User: The target is a nuclear transport factor 2 family protein from Sphingomonadales, possibly just one domain of it.

Target sequence: MGRQETALMVLGEIKTGAIDPARFEPDGIWWSNAGFSLSIAEFNGLLGLLHEQTEAGIAVTPGRVLEVDDTVVIEATSHAMLRNGTRYDNRYAFLFRFEDEVLSEVREYSDTAHVFQTFDLQT

Starting 68-residue minibinder: DRRRQIRLAKAAYGDSMDFAAFAIFKKYLDTGNDDEAVARHFGMSLERARSRVRKIKERMDEYERQQQ

Predicted structure:
């Protein structure tokens, strides 16, 4: 499976509420400009909490895909309806860095104000 | 109560924009202040979970002091 295909599969898994850790090196990292750097297990904990707040998960739609050296860059948008009736619509650049064919890091750049405002973690 | 503590955490972290800290603290509160539950949910060691929660509380306490 090629690098671009792997990166696209990861983005597709976001809608399910968990990323397959087997796609990553054991010390693989998910970084976000929302202020965190997490192991994949920790990221799945975060993603799961967001997923629980949605009607049907966060659907990510990839756009432009570029590949240079060990990195795949994907521009994307997302959409989710939250159970509280709020809409979540974000825009992204994802940088997927590989060691050979295995992911070592994802860097997620998004509208972080929108994340904080939409996923009000109060119940 | 939980709502007030969540609002305080958001205010204290306004400049840092650390969304993972919010998620960790919410889990901590939702489980009745249970560090072990946080550790299990996020797949981290108990020591790491306690450290994250302690740092969040320290920042919240510092923020409150600055508002007096």
């Amino acid at each position: 499976m090629g690098r671009q295909e792997t990166a696209l599969m990861v983005l597709g898994e976001i809608k399910t509420g968990a990323i397959d850790p087997a796609r990553f090196e054991p010390d693989g990292i998910w970084w976000s400009n929302a202020g965190f750097s997490l192991s994949i297990a920790e990221f799945n904990g975060l993603l799961g909490l967001l997923h629980e707040q949605t009607e049907a998960g966060i659907a990510v739609t990839p756009g432009r895909v570029l590949e240079v050296d060990d990195t795949v860059v994907i521009e994307a948008t997302s959409h989710a309806m939250l159970r509280n009736g709020t809409r979540y619509d974000n825009r992204y650049a994802f940088l997927f860095r590989f060691e050979d064919e295995v992911l070592s890091e994802v860097r997620e750049y998004s509208d972080t104000a929108h994340v904080f405002q939409t996923f009000d973690l109060q119940t | 109560d939980r709502r007030r503590q969540i609002r305080l955490a958001k205010a204290a972290y306004g400049d840092s924009m650390d969304f993972a800290a919010f998620a960790i603290f919410k889990k901590y509160l939702d489980t009745g202040n249970d560090d072990e539950a946080v550790a299990r949910h996020f797949g981290m060691s108990l020591e790491r979970a306690r450290s994250r929660v302690r740092k969040i509380k320290e920042r919240m306490d510092e923020y409150e002091r600055q508002q007096q």

What is the site like?

Advisor: It is largely hydrophobic, formed by the target's strand around F36, a helix carrying E42, G45, L46 and L49, and the C-terminal stretch around F116 and L121. All structures and outcomes here are computed, not measured: each effect comes from comparing predicted interfaces.

User: Taking the parent as the best design so far, are the binder substitutions F22→W and H41→Q bad news for binding?

Advisor: No, the prediction improves, and this mutant becomes the parent. The larger ring at 22 shifts from target F116 to L121. Q41, in helix 3, keeps the histidine's hydrogen bond to the target's G45 backbone and its contact with L49. Either substitution could be responsible.

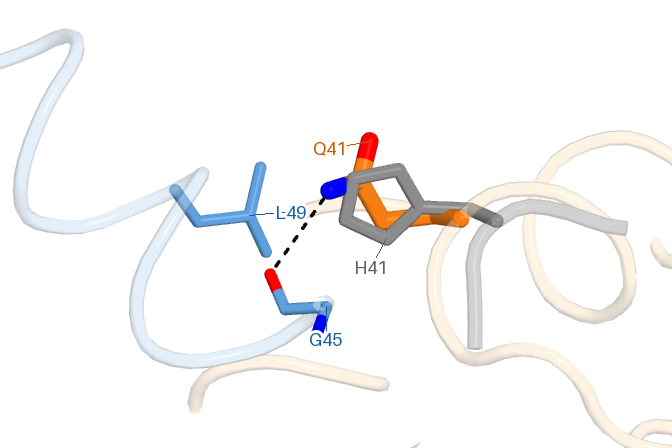
H41→Q beside target G45 and L49, with the old side chain gray, the new one orange and target residues blue. The close-ups each come from a single predicted structure, whose polar contacts are dashed; the text counts only contacts that most of the models share.

User: Would you expect K26→A with Q41→L to loosen the hold?

Advisor: Yes, the predicted hold is far looser. K26, in helix 2, lies against target L121, which alanine hardly reaches. Leucine's side chain cannot hydrogen-bond to G45, and the L49 contact goes too. Both losses plausibly matter.

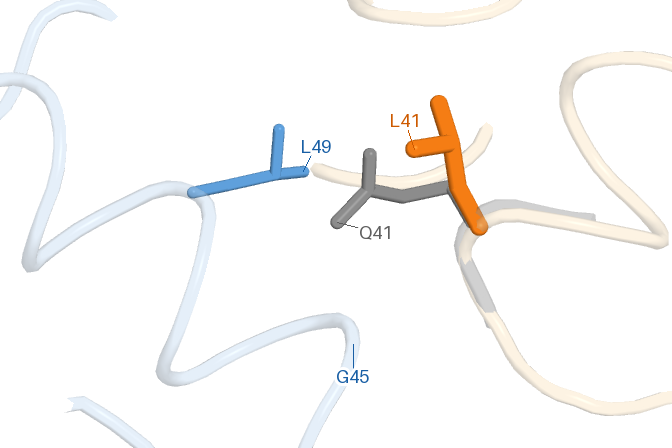
Q41→L near target G45 and L49.

User: How does D18→F with K26→A compare with the parent?

Advisor: It is predicted to do far worse, with no reliable binding arrangement. The binder's loop residue D18 sits against target G35, where a ring may not fit, but K26→A also features in the previous setback.

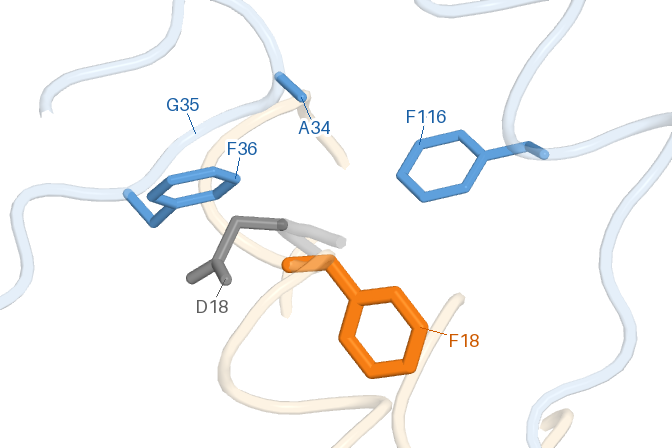
D18→F near target A34, G35, F36 and F116.

User: Could R2→V with A20→Q give a tighter hold?

Advisor: No, a much looser one is predicted, and the binder's placement becomes uncertain. Valine removes the arginine that hydrogen-bonds to the target's T123 backbone. A20 nestles against target F36 and L38, a greasy spot that may not accept a longer, polar side chain.

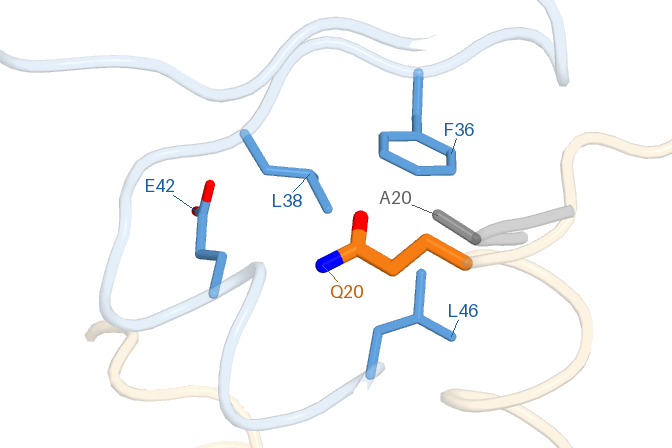
A20→Q near target F36, L38, E42 and L46.

User: Would A9→L with K26→Q change the binding?

Advisor: Yes, it is predicted to be stronger, and both are carried forward. Q26 keeps the contact with target L121, adds Q122 and hydrogen-bonds to the backbone of both, as suits an amide that can donate and accept. Position 9 has no lasting target contact either way, so Q26 is the likelier cause, though it is not isolated.

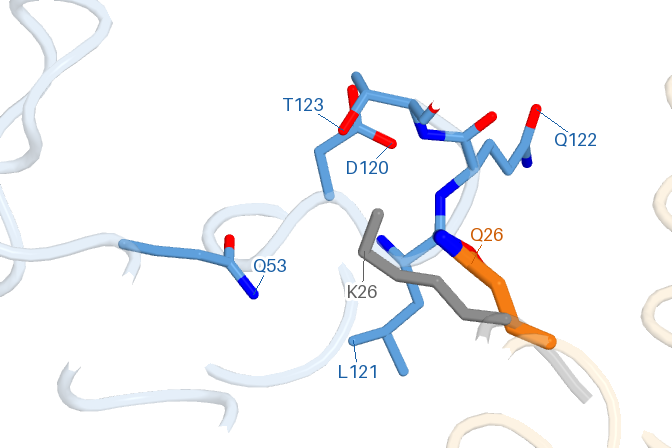
K26→Q near target Q53, D120, L121, Q122 and T123.

User: Is Q26→R with F42→I bad news?

Advisor: Yes, very bad in the prediction, which finds no dependable fit. Arginine replaces the amide bonded to the target's tail. Binder F42, in helix 3, covers target G45, L46 and L49 and forms a backbone hydrogen bond with E42. Branched isoleucine may not reproduce that flat covering.

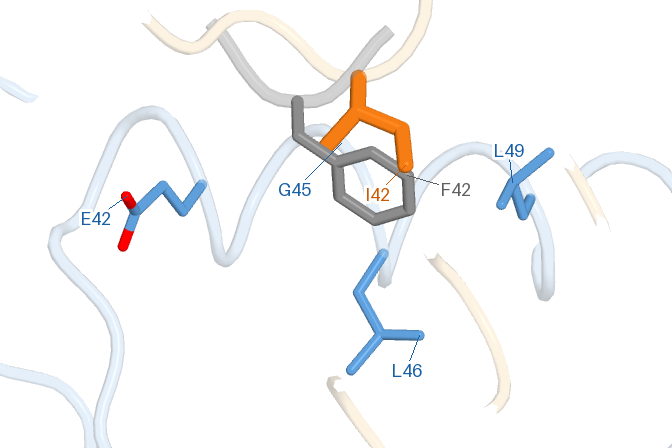
F42→I laid onto the parent's pose, with target E42, G45, L46 and L49.

User: Would you expect F19→Y with A20→L to weaken the grip?

Advisor: Yes, the modelled grip is far weaker, with no trustworthy placement. Binder F19, in helix 2, sits among target F36, L46, L50, V115, F116, F119 and L121, while its backbone hydrogen-bonds to A34. Tyrosine would bring a hydroxyl into this oily pocket, and leucine may crowd F36 and L38.

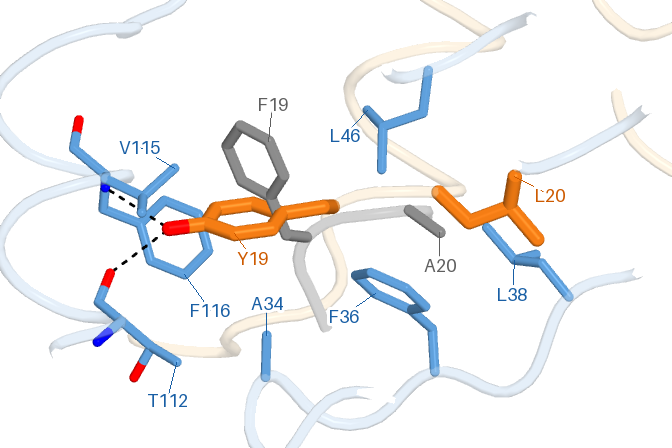
F19→Y and A20→L near target A34, F36, L38, L46, T112, V115 and F116.

User: Evaluate R2→D with R48→N against the parent.

Advisor: It probably underperforms. Binder R48, in helix 4, forms a salt bridge with target E42, which the shorter, neutral asparagine loses. R2 only grazes the target's tail in this parent, and aspartate makes no stable contact, so the lost charge pair seems the likelier cost.

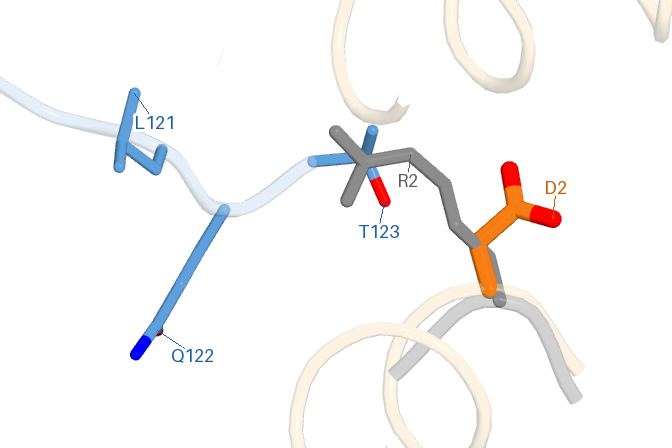
R2→D near target L121, Q122 and T123.

User: Could F19→L with F42→I tighten the hold?

Advisor: No, the computed hold is far looser, and no convincing complex emerges. Both side chains stay hydrophobic, but may be too small or differently shaped to fill F19's pocket and cover the target helix as F42 does.

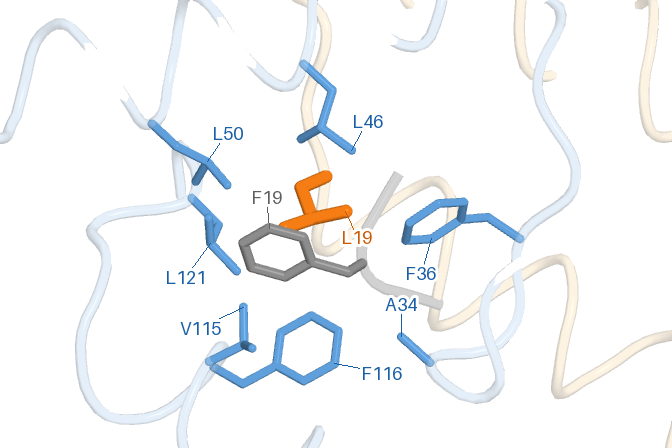
F19→L near target A34, F36, L46, L50, V115, F116 and L121.

User: Would Q41→F with F42→Y bind any differently?

Advisor: Yes, far more weakly by prediction, with the binder's position unresolved. Phenylalanine lacks the amide that Q41 offers target G45, and tyrosine adds a polar group to the ring beside target L46 and L49. Either could disrupt this patch.

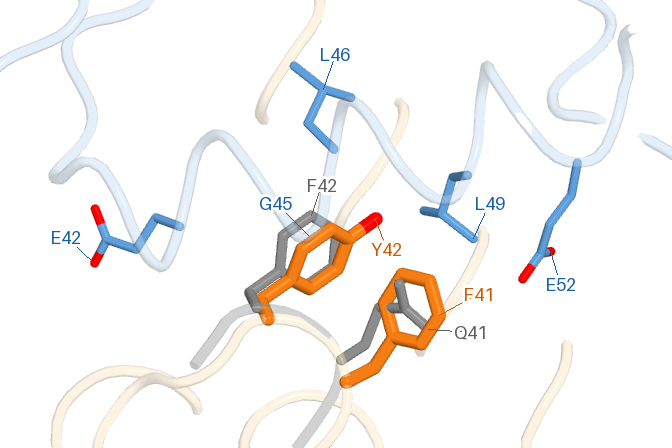
Q41→F and F42→Y laid onto the parent's pose, with target E42, G45, L46, L49 and E52.

User: Does R2→N with F42→L spell trouble?

Advisor: Yes, the prediction is far worse and offers no credible docking. Since R2 scarcely meets the target, suspicion falls on losing F42's ring. Target G45 has no side chain, leaving a flat patch that leucine may cover poorly.

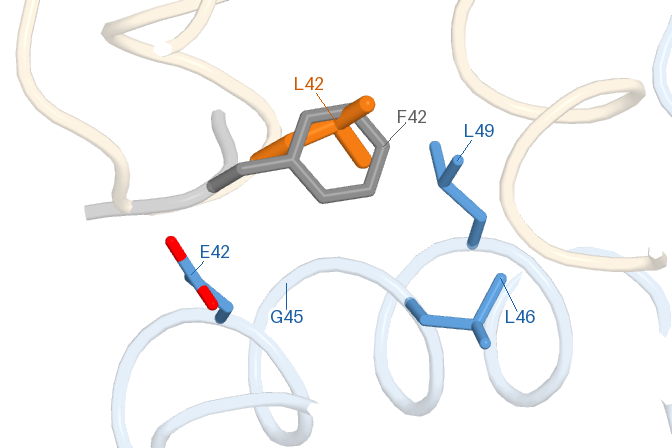
F42→L near target E42, G45, L46 and L49.

User: Would you expect F19→L with F42→H to loosen the hold?

Advisor: Yes, greatly, according to the prediction, which settles on no clear arrangement. Histidine keeps a ring at 42, but a smaller, more polar one beside the target's leucines. Leucine at 19 may again underfill the pocket, so the effects cannot be separated.

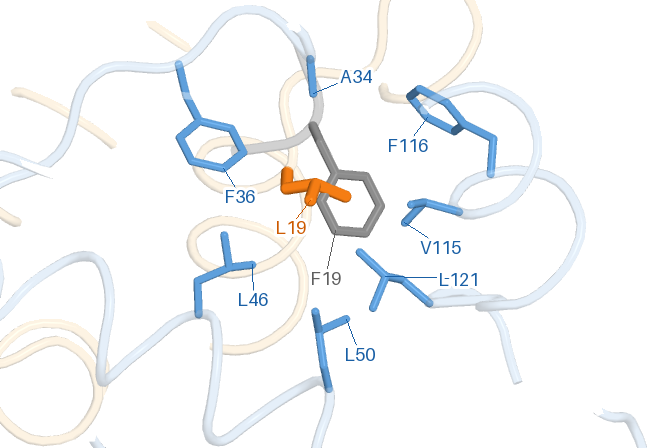
F19→L amid target A34, F36, L46, L50, V115, F116 and L121.

User: How does W22→F with Q41→A measure up?

Advisor: It is predicted to fall far short of the parent. W22 touches target F116 in this parent, and phenylalanine keeps that contact while adding L121. Alanine, however, loses Q41's hydrogen bond to G45 and its contact with L49, which points toward position 41.

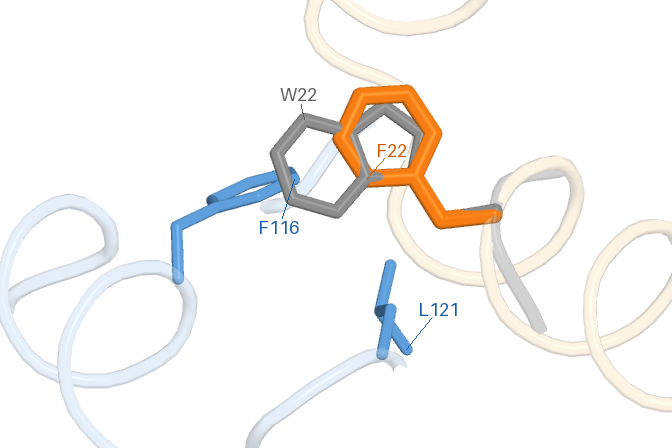
W22→F near target F116 and L121.

User: Could R2→S with G43→I give a firmer hold?

Advisor: Yes, a firmer one is predicted, and this becomes the parent. The binder's loop glycine only brushes target A41, whereas isoleucine rests on A41, N44 and G45, plausibly adding buried surface. S2 has no regular target contact.

Elsewhere, binder D18 gains contact with target G35, A23 meets L121, and D30 hydrogen-bonds to T123. Hydrogen bonds from binder M17, Q26 and F42 to the backbones of target G35, Q122 and E42 disappear, so the gain may reflect a broader resettling.

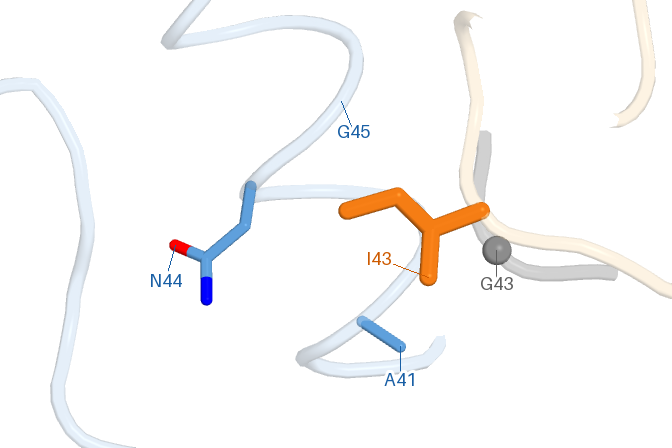
G43→I near target A41, N44 and G45.

User: Would D30→E with F42→K alter the binding?

Advisor: Yes, predicted binding is much weaker, with no reliable placement. Glutamate's extra length may upset the hydrogen bonds between D30, in helix 2, and target T123. Lysine puts a charge where F42 covers target G45 and L46.

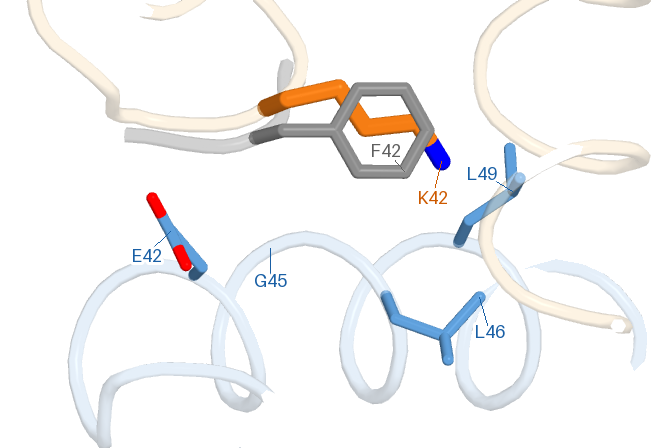
F42→K laid onto the parent's pose, with target E42, G45, L46 and L49.

User: Is W22→F with Q41→H bad news?

Advisor: Yes, the prediction is far worse, and the fit becomes uncertain. This undoes the first mutant, shrinking the ring against target F116 and L121 and replacing the amide at G45. Both residues make target contacts in the starting design, so contacts alone do not explain so large a drop.

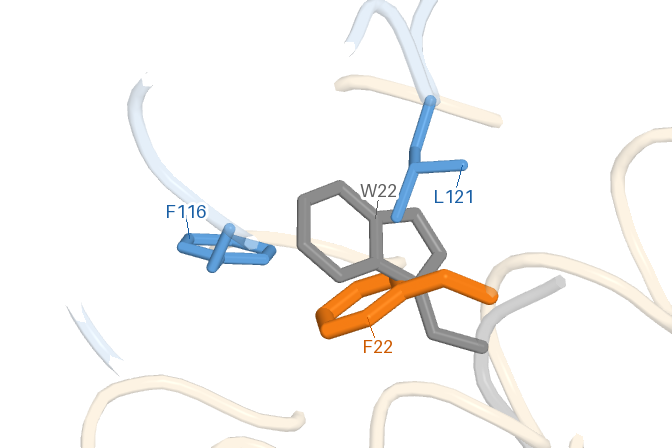
W22→F beside target F116 and L121.

User: Would you expect F19→V with R48→H to slacken the hold?

Advisor: Yes, the expected hold is far looser, with no well-defined complex. Valine would leave much of F19's pocket empty, and histidine, short and mostly neutral, is unlikely to preserve R48's salt bridge with target E42.

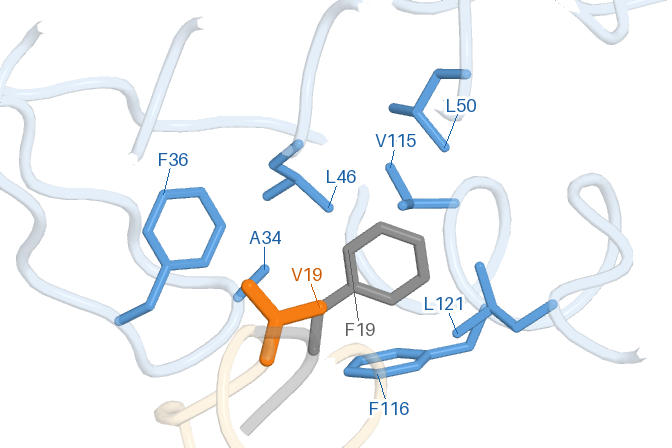
F19→V laid onto the parent's pose, with target A34, F36, L46, L50, V115, F116 and L121.

User: Which design comes out best overall?

Advisor: The one carrying R2→S, A9→L, F22→W, K26→Q, H41→Q and G43→I. Its interface is confidently modelled, and it is predicted to bind far better than the start.

Final sequence: DSRRQIRLLKAAYGDSMDFAAWAIFQKYLDTGNDDEAVARQFIMSLERARSRVRKIKERMDEYERQQQ

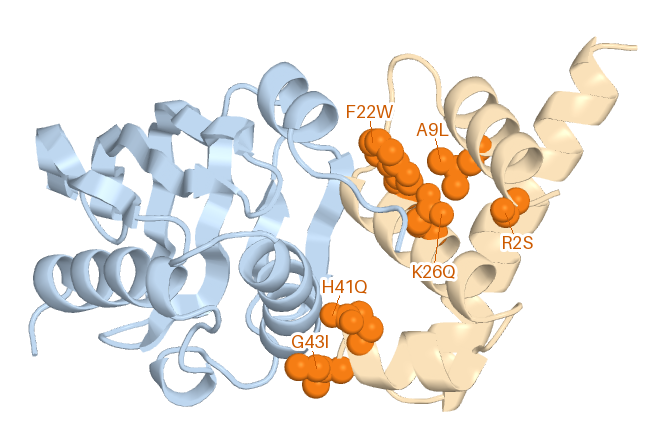
The final complex, with the target pale blue, the binder pale orange and side chains that differ from the start as orange spheres.

User: What does this target want from a binder?

Advisor: The predictions favor phenylalanine at binder position 19, in the pocket around target F36, L46, L50 and F116, and at 42, over G45 and L46. A small alanine at 20 suits F36 and L38, tryptophan at 22 covers F116 and L121, and isoleucine at 43 extends the contact along the target helix.

Around that core, they favor glutamine at 41 for the G45 backbone, glutamine at 26 against L121 and Q122, aspartate at 30 for T123, and arginine at 48 opposite E42.

They disfavor smaller or more polar replacements for either phenylalanine, bulk at 20, alanine at 26, nonpolar residues at 41 and loss of the charge at 48. Because every mutant pairs two substitutions, each preference remains an inference.